# Mutating a helical minibinder against a bacterial DUF5329 protein

The binder covered a patch of a bacterial DUF5329 domain-containing protein made up of a strand-and-loop segment, a lysine-bearing helix and a neighbouring serine-rich loop. The 88-residue minibinder met this surface mainly through its second helix.

Target: MKHVKLLSVVTLLLPLYGYASDLNPETEKQINHLLSFVSASSCKFMRNSTWHEATDAADHIKKKYDYVLGKGLVDTPEDFIKYSATKSSLSGRKYKVKCGAEPEIESSEWLLTELALFRSTEK

Starting binder: MKNIFEDLLAEMKRRYEEKMEKANRAKSGDEKKSIVDQLIDMMDDYYIELQTLVLRHPGEIDEDIKDIVDEIKDVIISGVKDLEKILQ

All structures and binding effects here were computed, with nothing measured experimentally. Each design was built on and compared with the best one so far, called the reference, which was initially the starting binder.

## The acidic face of helix 2

The first design was Asp44Leu/Glu84Trp. Binder Asp44 had hydrogen-bonded to target Asn48 and Ser88, and binder Glu84 had formed a salt bridge with target Arg93. The thing to know about this pair is that it greatly weakened the predicted interaction. No reliable binding pose emerged. Replacing polar partners with hydrophobic side chains was a plausible cause, though the two effects could not be separated.

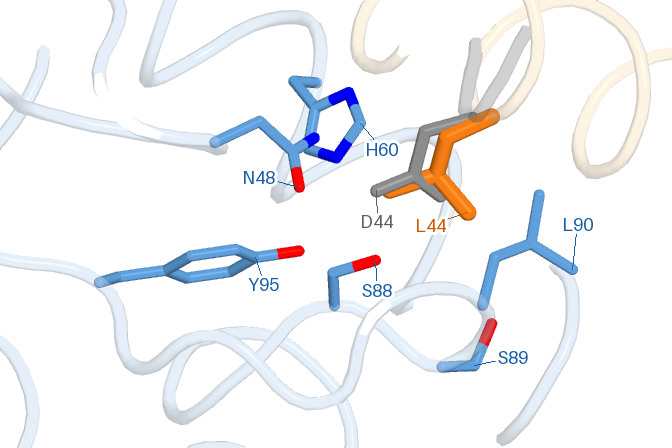
Asp44Leu laid onto the earlier pose near target Asn48, Ser88 and Leu90, with the old side chain gray, the new one orange and target residues blue. The close-ups each come from a single predicted structure, whose polar contacts are dashed; the text counts only contacts that most of the models share.

Asp41Gln changed a binder residue that lay against target Arg47 and Asn48, made a salt bridge with Arg47, and hydrogen-bonded to Asn48 and His52. Bearing this mutation, the binder was predicted to bind far less strongly. It could no longer be placed with confidence. Glutamine can hydrogen-bond but is longer and neutral, so the site probably needed aspartate's charge, its short reach, or both.

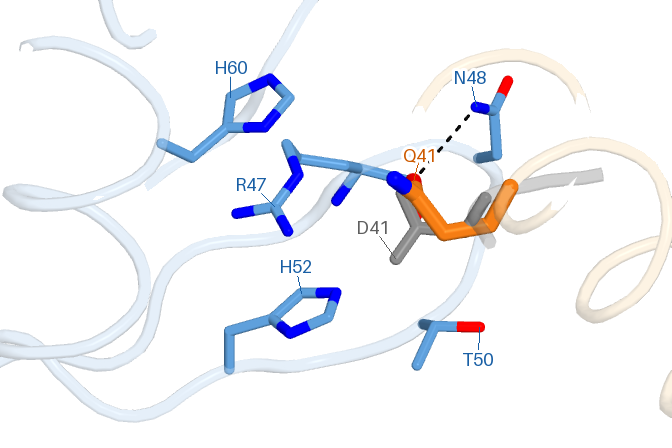
Asp41Gln with target Arg47, Asn48, Thr50 and His52.

Asp41Phe/Asp44Asn replaced both binder aspartates that hydrogen-bonded to target Asn48. What this did to predicted binding, relative to the reference, was reduce it sharply. Again the docking was uncertain. Phenylalanine could not supply the polar bonds of Asp41, which may have been explanation enough, so little was learned about asparagine at 44.

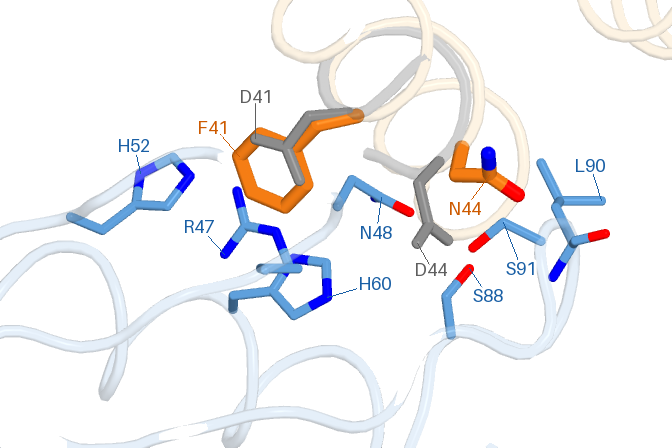
Asp41Phe/Asp44Asn laid onto the earlier pose, near target Arg47, Asn48, His52 and Ser88.

## The hydrophobic residues of helix 2

Leu55Met altered a binder residue resting on target Tyr67 and Gly70. So, this design versus the reference: they were predicted to bind about the same. Methionine kept those contacts, as one might expect from a hydrophobic side chain of similar size. A new salt bridge between binder Arg56 and target Asp66 brought no evident benefit.

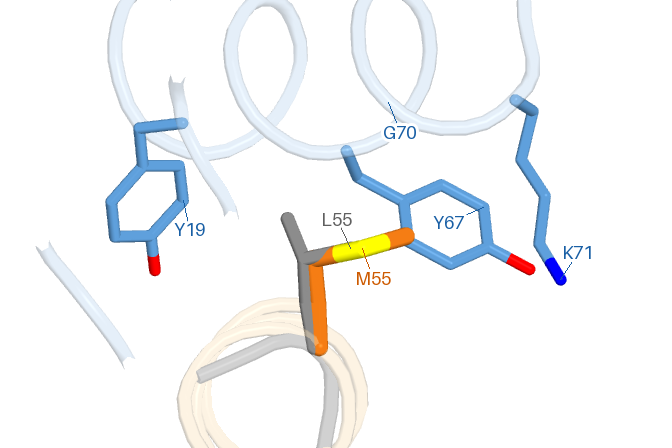
Leu55Met near target Tyr67, Gly70 and Lys71, with the old binder laid onto the new pose.

Ile40Tyr put an aromatic ring where the binder's isoleucine had leaned on target Asn48. The predicted binding verdict: much worse. Tyrosine still touched Asn48 and also reached target Ser91, while binder Asp44 and Tyr47 picked up packing with target Ser88 and Ser89, respectively. However, binder Asp41 lost its hydrogen bond to Asn48. The ring may have disturbed the polar network next door, at a cost that extra packing could not repay.

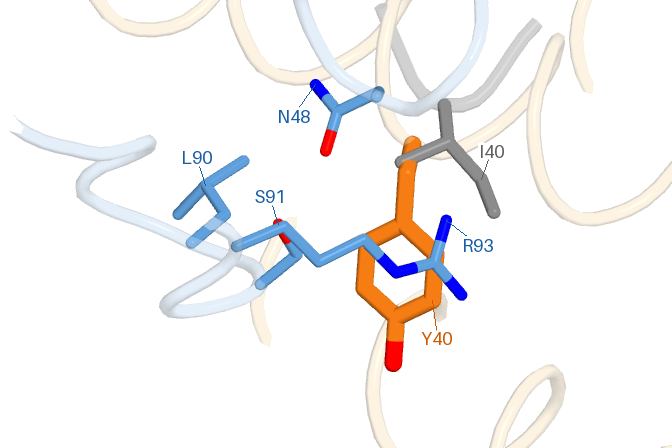
Ile40Tyr with target Asn48, Leu90, Ser91 and Arg93.

Ile48Val trimmed one methyl group from a binder residue sitting against target Lys63 and Lys64. The thing to know here is that it greatly strengthened the modelled interaction, and this design became the reference. Valine kept both lysines and also touched target His60. Elsewhere, binder Asp41 gained contact with target Thr50, and binder Leu55 moved from target Tyr67 and Gly70 to Asp66. The smaller side chain probably let the helix settle into a better fit.

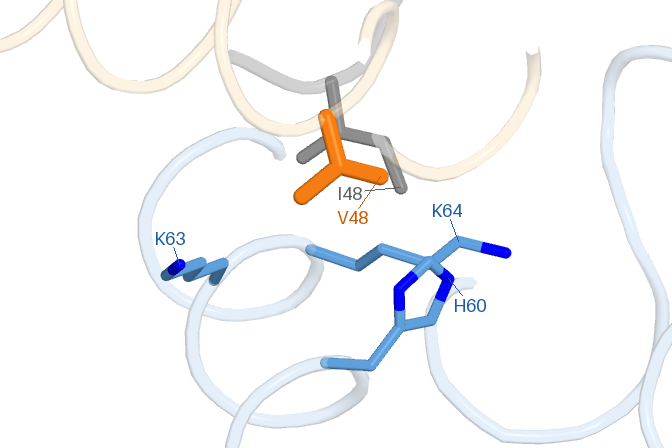
Ile48Val with target His60, Lys63 and Lys64.

## The binder's loop and helix 3

Pro58Arg/Glu84Met came next. Pro58, in the binder's loop, had no consistent partner, and in this reference Glu84 only grazed target Ser91. Carrying both mutations, the binder was predicted to bind more strongly, so it became the reference, with Val48 retained. Arg58 lay against target Leu16, and Met84 against Ser91. Binder Asp44 also gained contact with target Leu90, and binder Val80 with Ser91. Both new side chains offered long, flexible stretches suited to packing, and either or both could have supplied the gain.

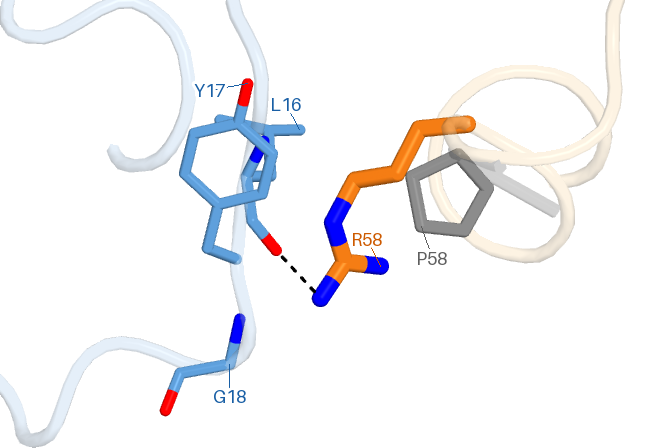
Pro58Arg near target Leu16, Tyr17 and Gly18, with the old binder laid onto the new pose.

## The polar contacts and their flanks

Asp41Tyr replaced the binder aspartate that now engaged target Arg47, Asn48, Thr50 and His52. What it did to computed binding was cut it severely. The pose shifted, tyrosine touched only His52, and binder Asp44 lost both its hydrogen bond to target Asn48 and its packing with Leu90. As with glutamine and phenylalanine, a larger, uncharged residue seemed unable to hold this network together.

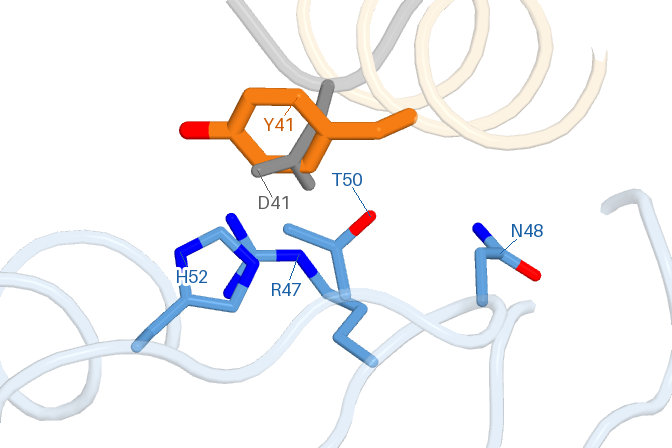
Asp41Tyr with target Arg47, Asn48, Thr50 and His52.

Gln51Ala/Met84Arg changed the binder residues lying against target Tyr67 and Ser91, respectively. Set against the reference, this design was predicted to bind far more weakly. Alanine still touched Tyr67, but arginine only brushed target Leu90 and Ser91. The packing of binder Asp44 with Leu90 and of Val80 with Ser91 disappeared. A positive charge near target Arg93 may have loosened this side, although the smaller residue at 51 could also have contributed.

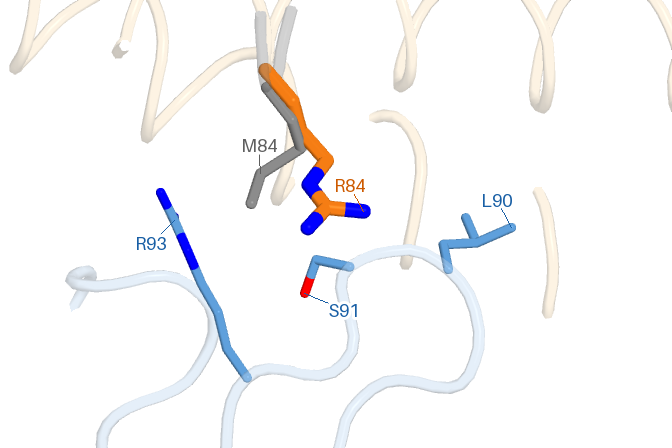
Met84Arg with target Leu90, Ser91 and Arg93.

Asp37Lys/Asp70Phe removed two of the binder's acidic residues. Asp37 had touched target Ser49 and formed a salt bridge with Arg93, while Asp70 had no regular target partner. The verdict on predicted binding: greatly worsened. Lysine kept the Ser49 contact but lost the bridge, and phenylalanine found no stable contact. Repulsion between lysine and Arg93 was the likelier cause, though an effect of Phe70 on the binder itself could not be excluded.

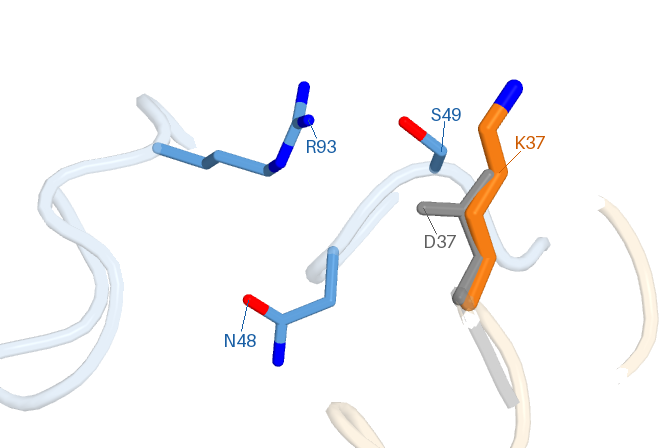
Asp37Lys with target Asn48, Ser49 and Arg93.

Asp37Asn/Arg56Lys neutralized the same binder aspartate beside target Ser49 and Arg93, and swapped an arginine that had no lasting target contact. The point to note is that the pair left the predicted interaction essentially alone. Asparagine still touched Ser49 and hydrogen-bonded to Arg93, while Lys56 stayed unengaged. A neutral hydrogen-bond acceptor apparently could stand in for the salt bridge here.

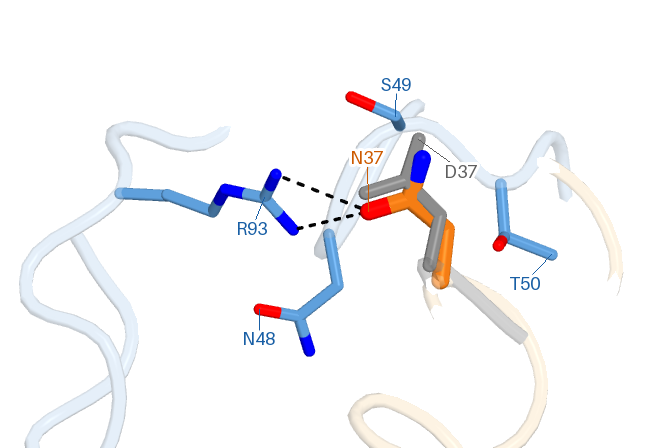
Asp37Asn with target Asn48, Ser49, Thr50 and Arg93.

## Along the target's helix

Gln51Ile/Ile61Trp changed the binder's glutamine against target Tyr67, along with a loop residue that made no persistent contact. With these mutations, the binder was predicted to bind with much the same strength. Isoleucine kept the Tyr67 contact, and tryptophan acquired no partner. Binder Asp44 gained packing with target His60, while binder Glu49 lost its salt bridge to target Lys63. Position 51 seemed able to serve through packing alone, without its amide.

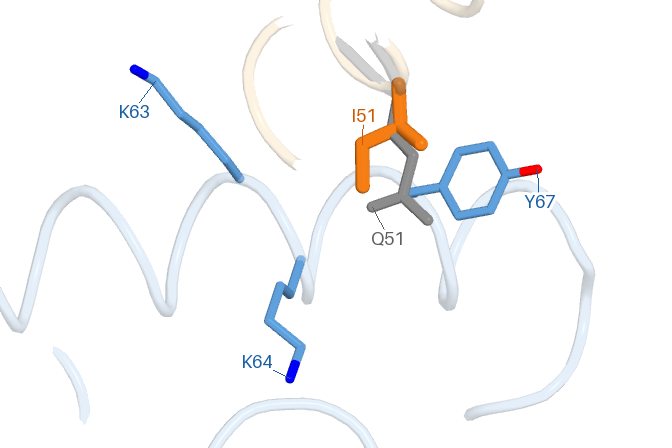
Gln51Ile with target Lys63, Lys64 and Tyr67.

Leu55Met/Arg56Lys was tested with binder Leu55 now resting on target Leu16 and Asp66, and Arg56 still unengaged. What it did to predicted binding was essentially nothing. Methionine lay against target Tyr67 and Gly70 instead, and lysine formed no lasting contact. This end of the helix appeared to accept either packing arrangement.

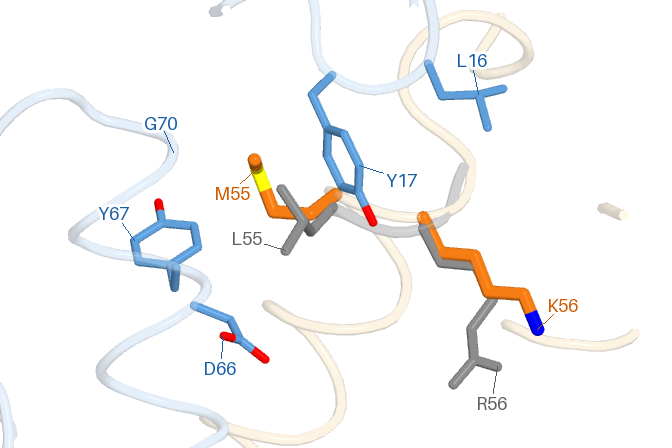
Leu55Met/Arg56Lys with target Leu16, Asp66, Tyr67 and Gly70.

Tyr47Ile/Val48Gln altered neighbouring binder residues: Tyr47 had rested on target Leu90, and Val48 on target His60, Lys63 and Lys64. So, this design versus the reference: it was predicted to bind more weakly. Both replacements kept those partners, but binder Asp44 traded its packing with Leu90 for target Arg47. A longer residue at 48 may have undone valine's fit, or losing the ring at 47 may have left Leu90 less well covered.

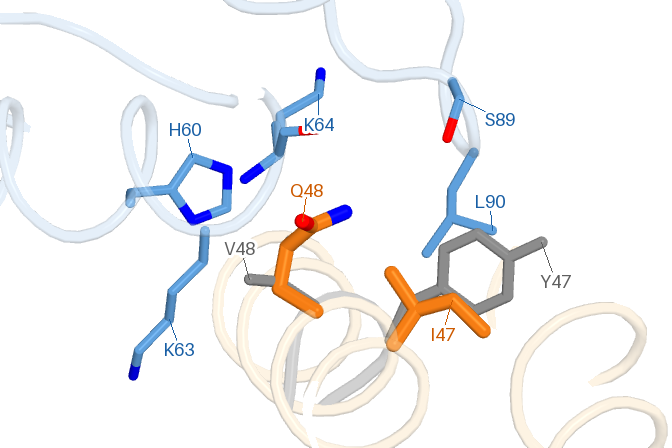
Tyr47Ile/Val48Gln with target His60, Lys63, Lys64, Ser89 and Leu90.

## The rim of the interface

Gly59Ser added a small side chain at a binder loop position with no regular target contact. The computed binding verdict: steady. Serine found no partner either, and the loop apparently tolerated it.

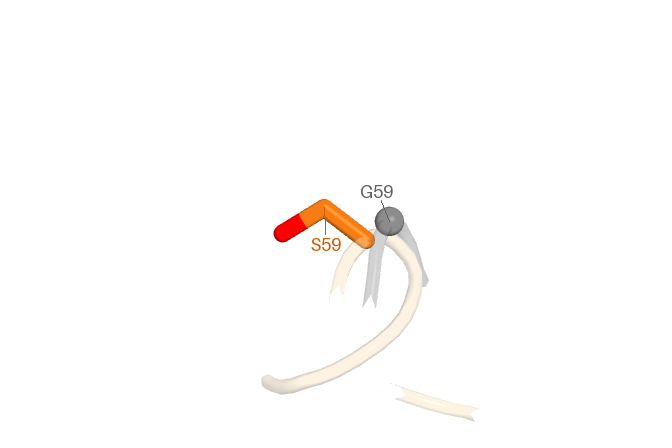
Gly59Ser, with no target residue close enough to draw.

Asp37Asn was then tested alone, again replacing the binder aspartate that touched target Ser49 and paired with Arg93. The takeaway is that it left the modelled interaction about where it was. Asparagine kept Ser49 and hydrogen-bonded to Arg93, supporting the idea that a negative charge was optional at 37.

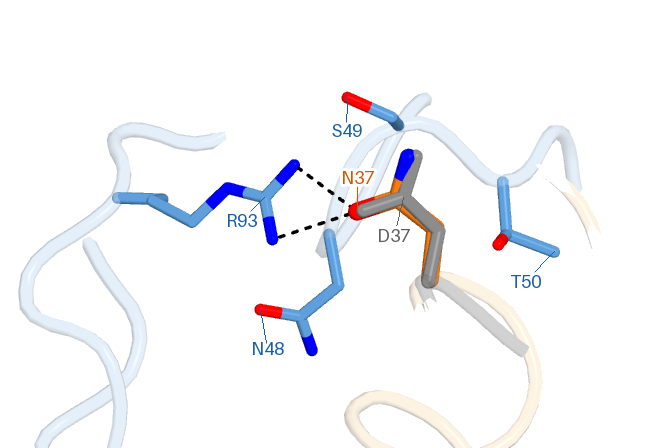
Asp37Asn with target Asn48, Ser49, Thr50 and Arg93.

Arg56Lys was also tested alone, at a binder position without a consistent partner. Bearing this mutation, the binder had roughly unchanged predicted affinity. Lys56 remained unengaged, as seemed reasonable for a like-for-like swap. Binder Lys33 came close to the similarly charged target Arg93, with no clear penalty.

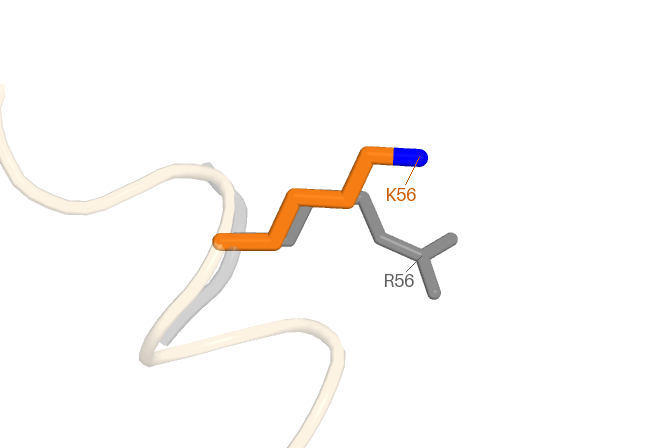
Arg56Lys, with no target residue near enough to show.

Lys66Arg changed a residue in the binder's third helix that only skimmed target Val9. Its effect on predicted binding was next to none. Arginine made no sustained contact, suggesting that the original touch had contributed little.

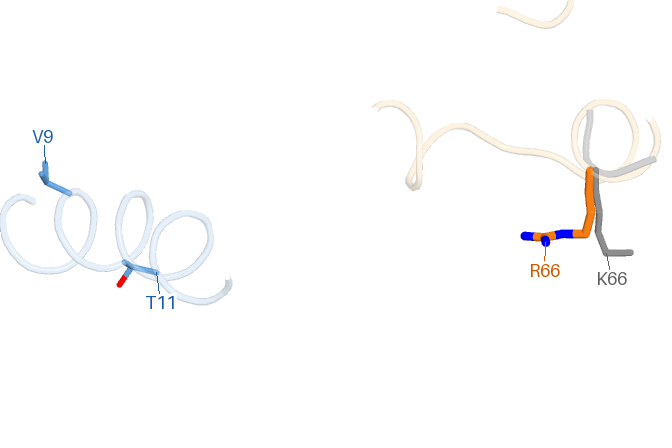
Lys66Arg with target Val9 and Thr11.

## What this target wants from a binder

The best design carried Ile48Val/Pro58Arg/Glu84Met. It was predicted to bind far better than the starting binder, and its interface was modelled with confidence.

Final binder: MKNIFEDLLAEMKRRYEEKMEKANRAKSGDEKKSIVDQLIDMMDDYYVELQTLVLRHRGEIDEDIKDIVDEIKDVIISGVKDLMKILQ

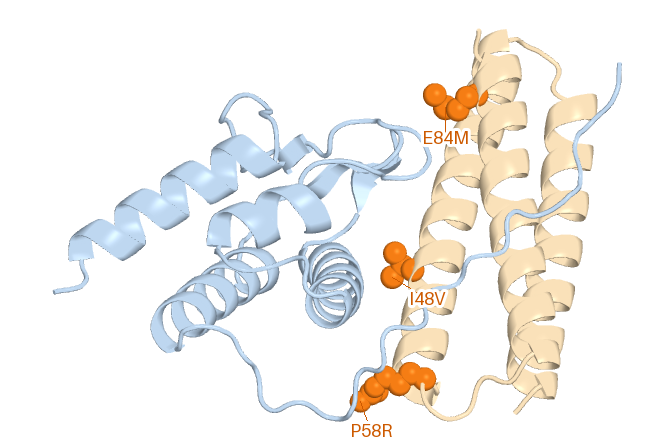
The whole final complex, with the target pale blue, the binder pale orange and the side chains that differ from the start as orange spheres.

The predictions favored an acidic core on the binder's second helix. Asp41, facing target Arg47, Asn48 and His52, had the clearest case, since every replacement tried was costly. Binder Asp44, bonded to target Asn48 and Ser88, also looked worth keeping, though it was never mutated alone. Binder Asp45 (to target Arg47 and His60) and Glu49 (to Lys63) added polar contacts but were not mutated. At binder position 37, either aspartate or asparagine suited target Arg93.

Around that core, the models favored well-fitted packing: a small valine at binder position 48 against the target's helix, isoleucine at 40 beside target Asn48, and tentatively tyrosine at 47 over target Leu90. Binder Arg58 against target Leu16 and Met84 against Ser91 were favored as a pair. Position 51 accepted glutamine or isoleucine and 55 leucine or methionine, while modest swaps at 56, 59 and 66 made little difference.

The predictions argued against larger neutral residues at binder position 41 and a bulky ring at 40. Less certainly, because those mutations came in pairs, they also argued against a long polar side chain at 48 and positive charges at 37 or 84, near the target's Arg93.